A tyrosine on a helix of the target, a PIN domain-containing protein from Brachyspira, meets both CDR1 and CDR3 of the starting nanobody. All structures and effects described here come from structure prediction, with no binding measured.

Target sequence: MNNKLINVCCLPDTSAISCILSSQDNKLNIHEEERINSLRILKEEINDFVISALVIHELVLGLEEKYLKDDAFIIIMNYIKSYFNSLKIEPLGTKSLKKYREIYNENKFLNKDRAKHKVDALIISNASSYAELNADRYSDFWFLTEDKTMLKYKVNNLKIYSLSDAVKATGRLI

Starting nanobody, numbered sequentially: QVQLVESGGGLVQPGRSLRLSCAASGYEFKSLYRAWYRQAPGKQRELVASIDPGEGILYADSVKGRFTISRDNGKNTVYLQMNSLKPEDTAVYYCNVGIWKYWGQGTQVTVSS

Folding the sequences together gives this model.
Amino acid sequence: MNNKLINVCCLPDTSAISCILSSQDNKLNIHEEERINSLRILKEEINDFVISALVIHELVLGLEEKYLKDDAFIIIMNYIKSYFNSLKIEPLGTKSLKKYREIYNENKFLNKDRAKHKVDALIISNASSYAELNADRYSDFWFLTEDKTMLKYKVNNLKIYSLSDAVKATGRLI
Amino acid sequence: QVQLVESGGGLVQPGRSLRLSCAASGYEFKSLYRAWYRQAPGKQRELVASIDPGEGILYADSVKGRFTISRDNGKNTVYLQMNSLKPEDTAVYYCNVGIWKYWGQGTQVTVSS
């Protein structure tokens, strides 16, 4: 119906996009099918996606050992790039580390798993740093996650959405 | 047991064309990501072209407009049409299916005057 692209930058984490890889192994379960459908709708409404290089590393670490090759990171990265209209892989930089300390401390009581919280905070800090540096290019920045704990995080320059809530925010149905 | 067989490589003069084929047996791949990678001597393996079931197609910048990836799911085959070949296209070309999973043995393409 509406072909205009929304001036929003989406920043998905591993939980939001791992379903793309699952389609290459087995039949998708109902939750993965819903996530794939949501991503398809979001790609129609939003042109620009940015993911942390740490997300690619997490996807690679999820592979069975027999599939790990020297170039697994590049192969997965190329696939993820082929899936989206416009994708940027954002490396972890020193500006992300400054935000990391702040975000970690402000949200540490939401996650009882300290190791998981460290990684989660790092990924979303990478996204927050990108949003700060590019604030004049977009009307909004949407961090996309299916992780229940991350949905509770407070980060002042990001809207944090599940995939289904992001679809609703575009005004699209189903 | 999955097997990928590449064919269609060879020696050609600059400006000519080749068509690479990758036929799969032992598993139906119509729902899987399929790609061509290439590796020149002393270089890292690089993506040339890819096609996924959702109709996403990606080309390396160096081959856009010259190369075309396509598929025939009835034959369980993926193709790479290579037009206007240049010496820098010289490499071993590898068929890739399932992103990280299946790789062919490679077929040599040499572009030399």

That tyrosine, Y79, lies against binder Y33 and I99, which both also reach target Q24. Binder W100 covers a largely hydrophobic patch nearby. From the framework, Y37, L47 and W103 rest on target I75 or N78, and R45 forms a salt bridge with target D71.

## Step 1: Y33G and D52L

Together, Y33G and D52L give a poorer predicted binder, with no reliable pose. Y33 packed against target Y79 and made a backbone hydrogen bond to Q24, whereas D52 in CDR2 only grazed the surface. Losing the ring is a plausible cause, though neither mutation is isolated.

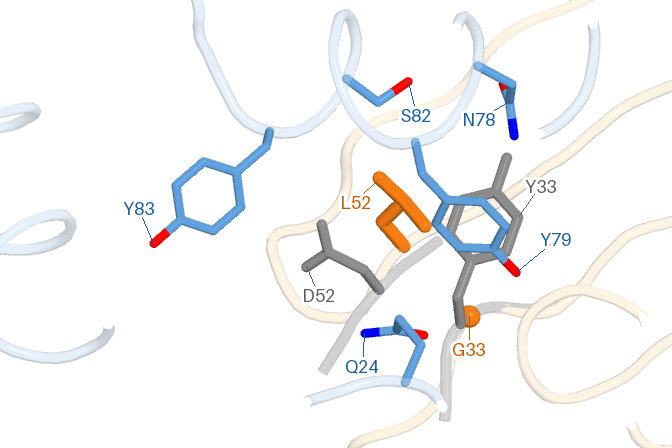
Y33G and D52L near target Q24, Y79 and S82, with old side chains gray, new ones orange and target residues blue. Here and below, any dashes link polar atoms that lie close in one sampled model; the text counts only contacts that most of the models share.

## Step 2: I99S

With I99S, the modelled interaction gets weaker and its geometry becomes uncertain. Small, polar serine probably cannot replace isoleucine's packing against target Q24 and Y79.

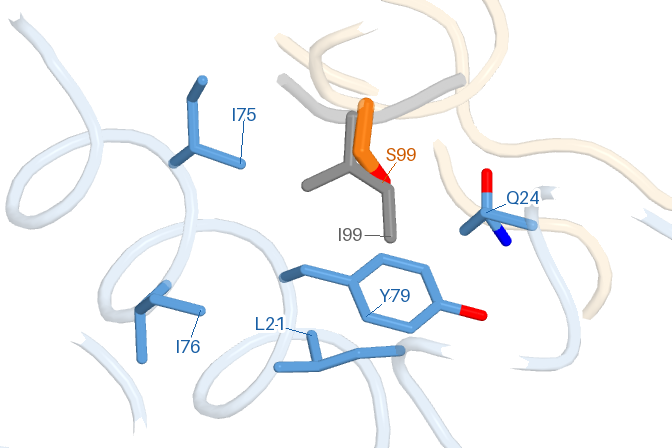
I99S beside target Q24 and Y79.

## Step 3: L32Y

The CDR1 mutation L32Y leaves the ranking essentially unchanged and is not kept. Leucine lay against target Q24, while tyrosine packs against and hydrogen bonds to N26. Binder S31 and I99 also gain contacts, without evident benefit.

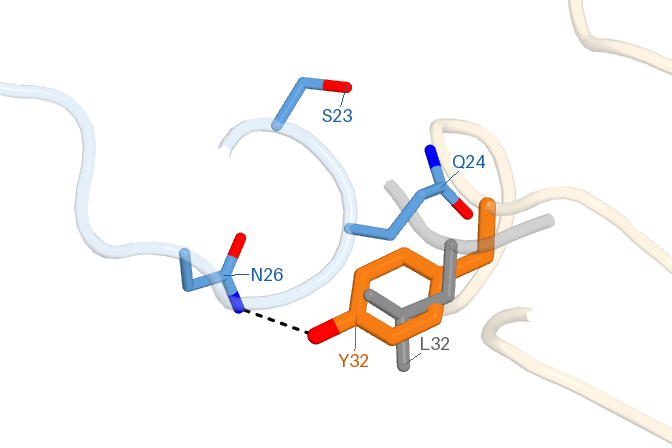
L32Y near target Q24 and N26.

## Step 4: P53Q and I99F

The design carrying P53Q and I99F ranks lower and cannot be placed confidently. P53 in CDR2 had no stable target contact. Phenylalanine may crowd target Q24 and Y79, or losing proline may loosen CDR2.

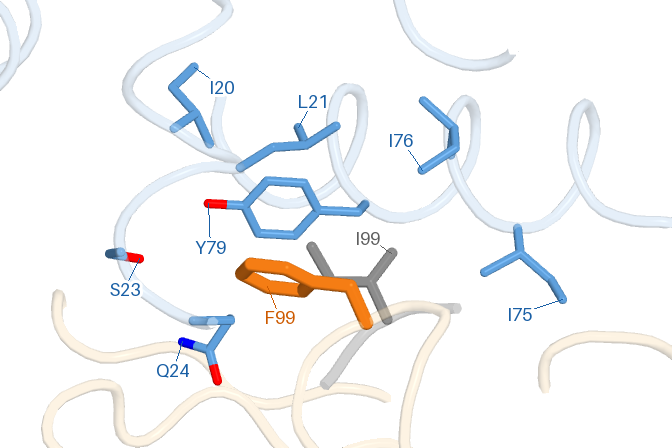
I99F among target L21, Q24 and Y79.

## Step 5: I99L and K101L

Combining I99L with K101L weakens the modelled interaction and leaves the pose unresolved. Leucine cannot reproduce the salt bridge from binder K101 to target D25, and at position 99 it branches differently from isoleucine. Either change could matter.

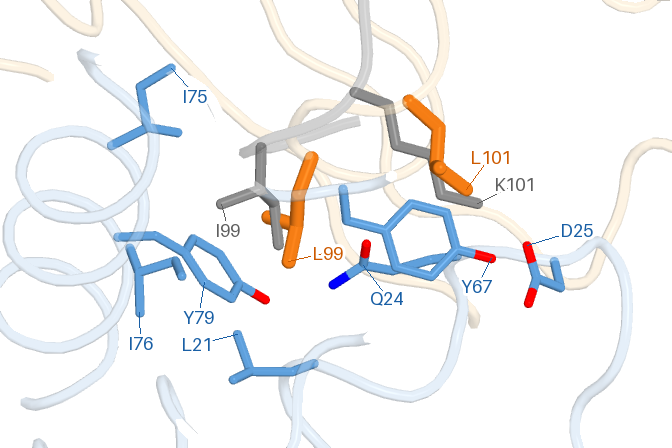
I99L and K101L near target D25, Y67 and Y79.

## Step 6: Y33W

Y33W alone yields a poorer predicted binder, without a dependable pose. Aromatic character is apparently insufficient here: the larger indole may not fit where tyrosine met target Y79.

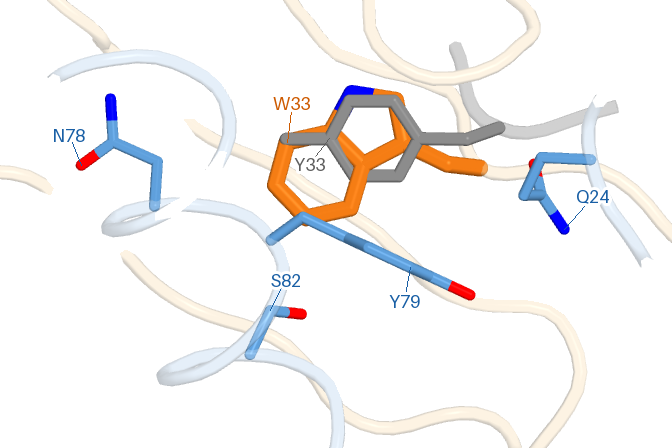
Y33W beside target Q24 and Y79.

## Step 7: S31D

S31D ranks about level with the current lead and is set aside. Serine only brushed target Q24, and aspartate makes a backbone hydrogen bond to it. This peripheral CDR1 position seems to tolerate a negative charge.

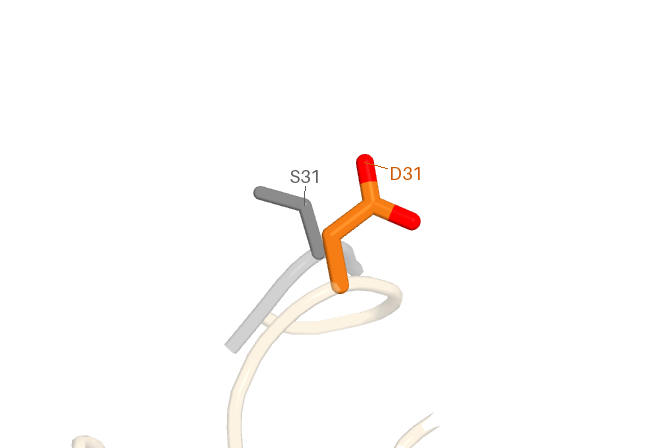
S31D, with no target residue near enough to draw.

## Step 8: I99W

After I99W the design ranks lower, and its placement is uncertain. Tryptophan is probably too bulky for the space by target Q24 and Y79. Taken with serine, it suggests a site suited to a medium-sized aliphatic side chain.

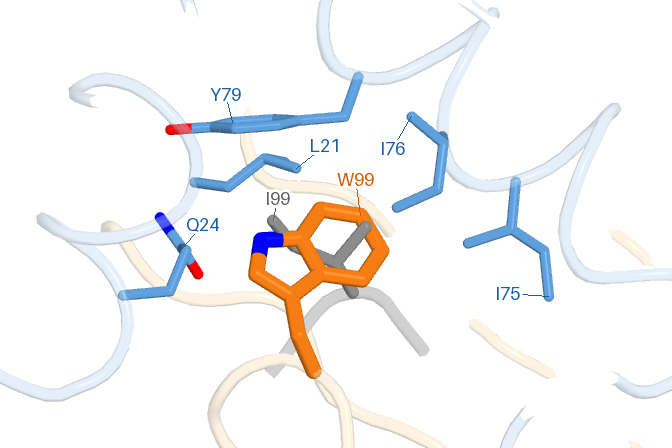
I99W among target Q24, I76 and Y79.

## Step 9: Y33I and K101F

Y33I with K101F makes a far poorer predicted binder, for which no clear pose emerges. The pair removes both the ring against target Y79 and the charge facing D25, losses that may compound each other.

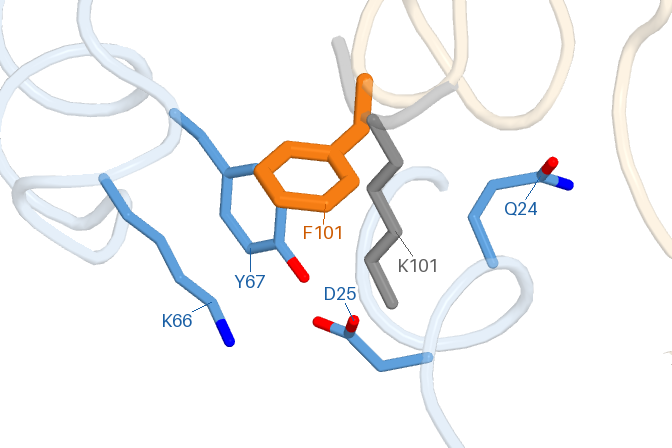
K101F near target D25 and Y67, with the variant laid onto the earlier pose.

## Step 10: Y33S and S50E

The modelled interaction gets weaker with Y33S and S50E, and the pose is unreliable. Serine offers target Y79 little to pack against, while glutamate adds length and charge where binder S50 skimmed target S82. Their effects cannot be separated.

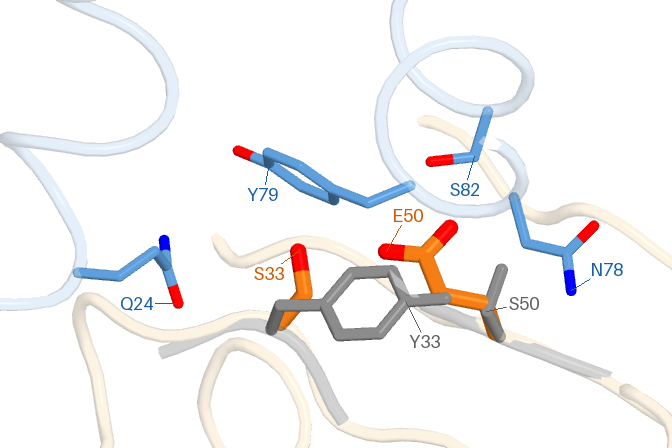
Y33S and S50E near target Y79 and S82, overlaid on the earlier pose.

## Step 11: W100T

W100T produces a better predicted binder, which becomes the current lead. Tryptophan touched target L21, D25, L63, Y67 and I76; threonine keeps L63 and I76 and adds I75. The reduced coverage does not explain the gain, though CDR3 may settle more easily without the indole.

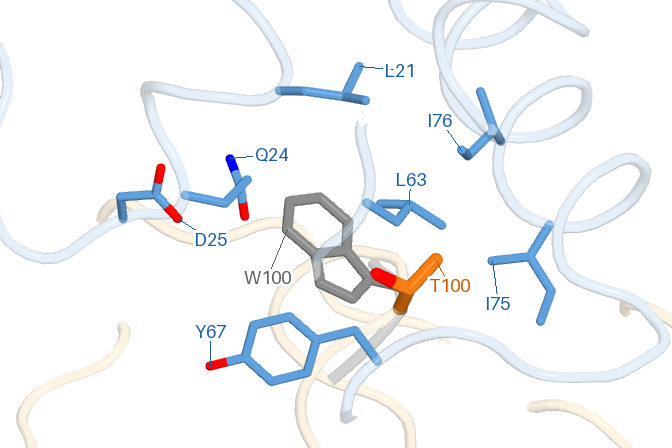
W100T among target L63, I75 and I76.

## Step 12: L32K and T100Y

With L32K and T100Y, the design ranks higher, and both are carried forward. Lysine retains leucine's packing against target Q24. Tyrosine keeps target L63 and I76 and trades I75 for Y67, while binder I99 loses a contact with target I76. A single ring may suit this patch, but the credit belongs to the pair.

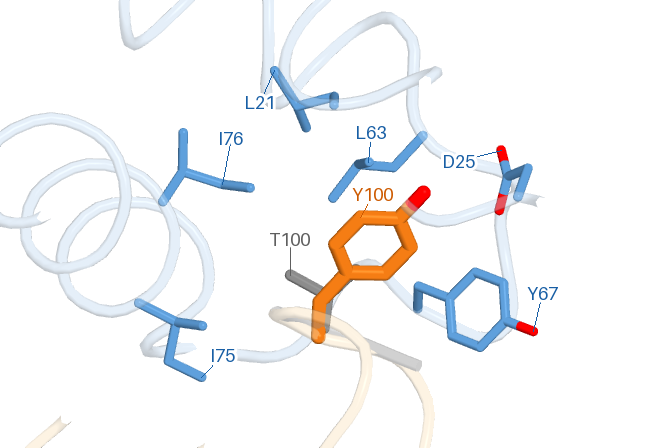
T100Y among target L63, Y67 and I76.

## Step 13: S50Y

S50Y makes the modelled interaction much weaker. In the current lead, serine hydrogen bonds to target S82; tyrosine engages N78 instead, and the nanobody shifts. CDR1 gains contacts, but binder Y37 and L47 lose target N78, and binder R45 loses target D71. The ring appears to dislodge the framework.

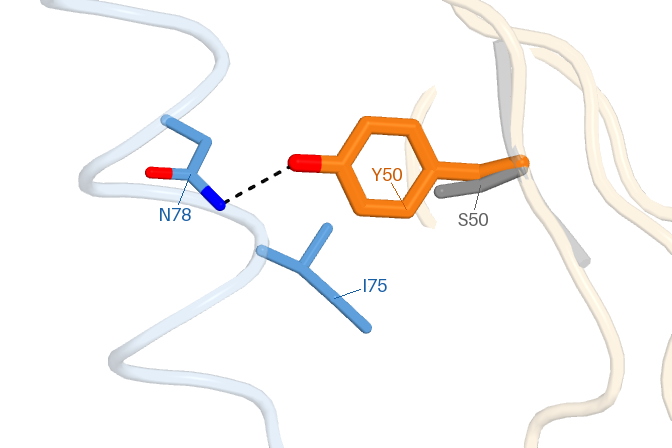
S50Y near target I75 and N78, with the old binder laid onto the new pose.

## Step 14: S31D and I99L

Paired, S31D and I99L rank far lower. Leucine still meets target L21, Q24 and Y79, and binder position 31 remains marginal, yet the salt bridge from binder R45 to target D71 disappears. S31D was neutral in the starting design, so suspicion falls on leucine's shape, although local contacts do not explain the drop.

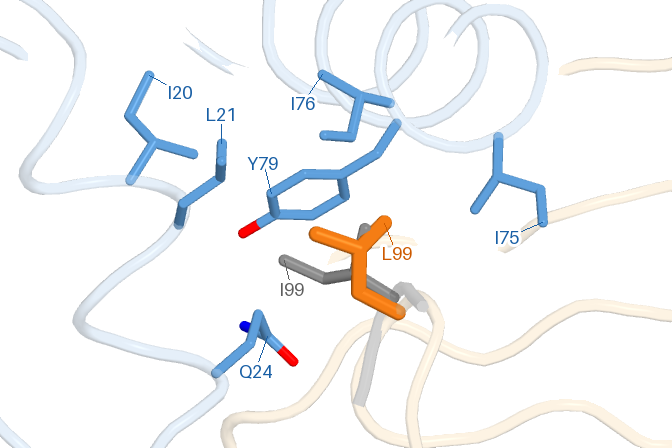
I99L among target L21, Q24 and Y79.

## Step 15: S31N and Y100R

A much poorer predicted binder results from S31N and Y100R, with no trustworthy pose. Arginine brings charge to where tyrosine lay against target L63, Y67 and I76. That mismatch seems the likelier cause, since binder S31 scarcely reached the target.

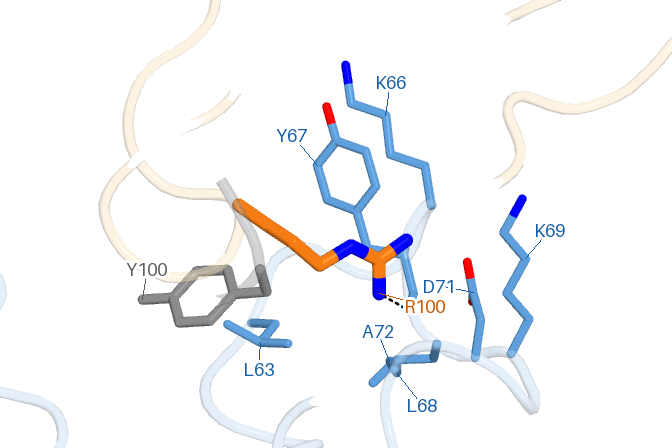
Y100R near target L63, Y67 and D71.

## Step 16: D52N and L58V

The modelled interaction gets stronger with D52N and L58V, and both CDR2 mutations enter the current lead. Aspartate only grazed target S82 and Y83, whereas asparagine hydrogen bonds to S82. Valine keeps target S82 but releases K81, and binder I99 regains target I76. A neutral amide may suit the serine hydroxyl, though the shorter valine could also contribute.

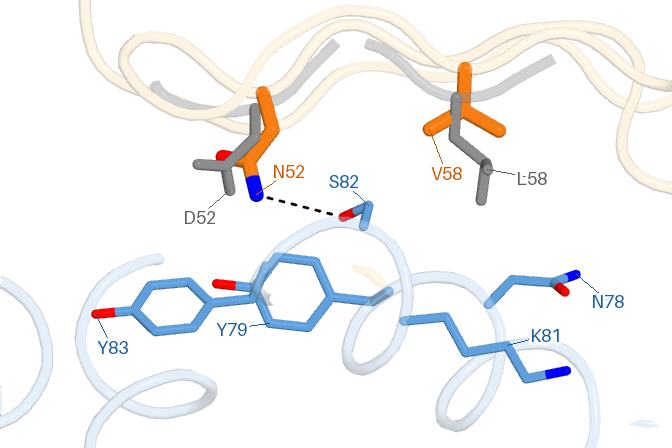
D52N and L58V beside target K81, S82 and Y83.

## Step 17: S50Y and N52H

Introducing S50Y and N52H sends the ranking much lower. Tyrosine packs against target Y79 and takes over the hydrogen bond to S82, while histidine makes only glancing contacts. The pose moves, and binder Y27, K32 and Y37 lose hydrogen bonds, consistent with crowding by larger side chains.

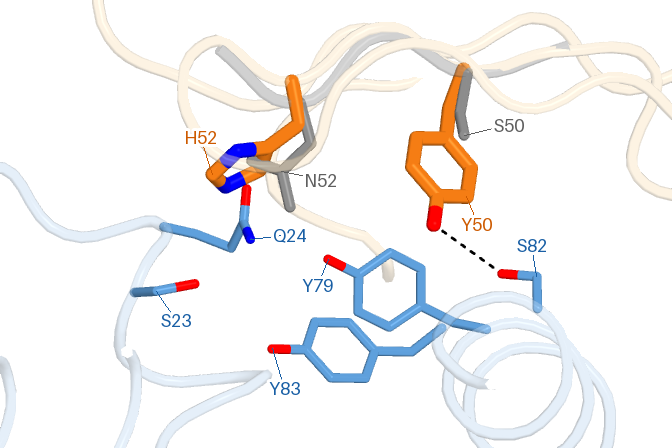
S50Y and N52H near target Q24, Y79 and S82, with the old binder laid onto the new pose.

## Step 18: N52Y

On its own, N52Y gives a far poorer predicted binder. Tyrosine exchanges the hydrogen bond to target S82 for packing against I75, N78 and Y79. The nanobody shifts, separating binder Y37 from target I75 and N78, and binder K32 from target N26. Contacts gained elsewhere apparently cannot compensate.

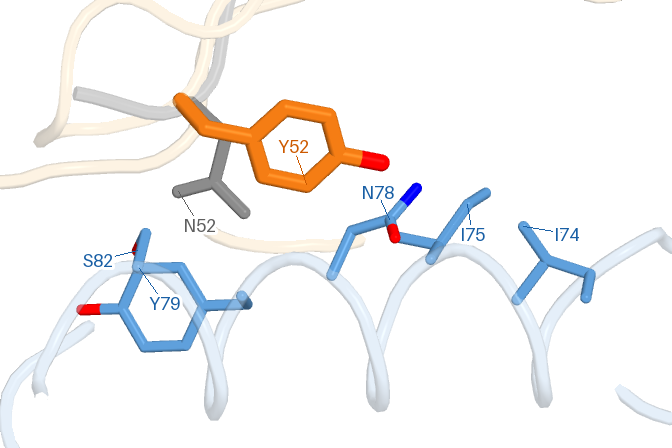
N52Y near target I75, N78 and Y79, with the old binder laid onto the new pose.

## The final design and the target's preferences

The design from step 16 is the best overall. It carries L32K, D52N, L58V and W100Y, ranks far higher than the start, and has a confidently predicted interface.

Final sequence: QVQLVESGGGLVQPGRSLRLSCAASGYEFKSKYRAWYRQAPGKQRELVASINPGEGIVYADSVKGRFTISRDNGKNTVYLQMNSLKPEDTAVYYCNVGIYKYWGQGTQVTVSS

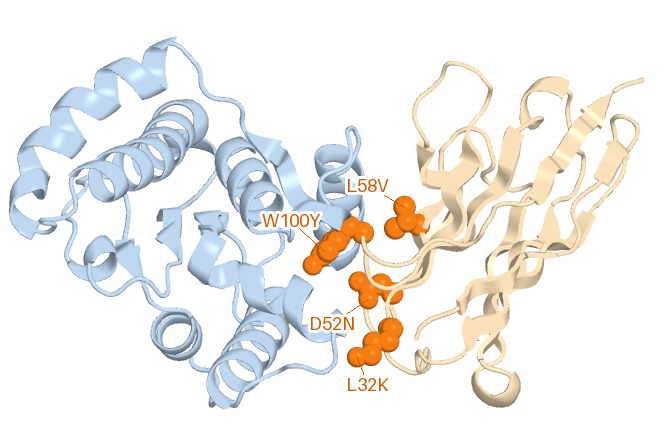
The final complex, with the target pale blue, the binder pale orange and the mutated side chains as orange spheres.

The predictions favor a binder that keeps Y33 and I99 against target Q24 and Y79, with positive K101 opposite target D25. Every variant altering these residues ranks lower, although K101 is never changed alone. Binder position 100 is more accommodating: the patch around target L63 and I76 prefers threonine to tryptophan and accepts tyrosine, while arginine appears unsuitable.

Near target S82, the models favor compact binder residues: polar S50 and N52, with aliphatic V58. Tyrosine at 50 or 52 is best avoided, since it shifts the pose and costs framework contacts. The higher-ranking arrangement keeps binder Y37, R45, L47 and W103 seated against target D71, I75 and N78, and extra loop contacts are not predicted to make up for disturbing it.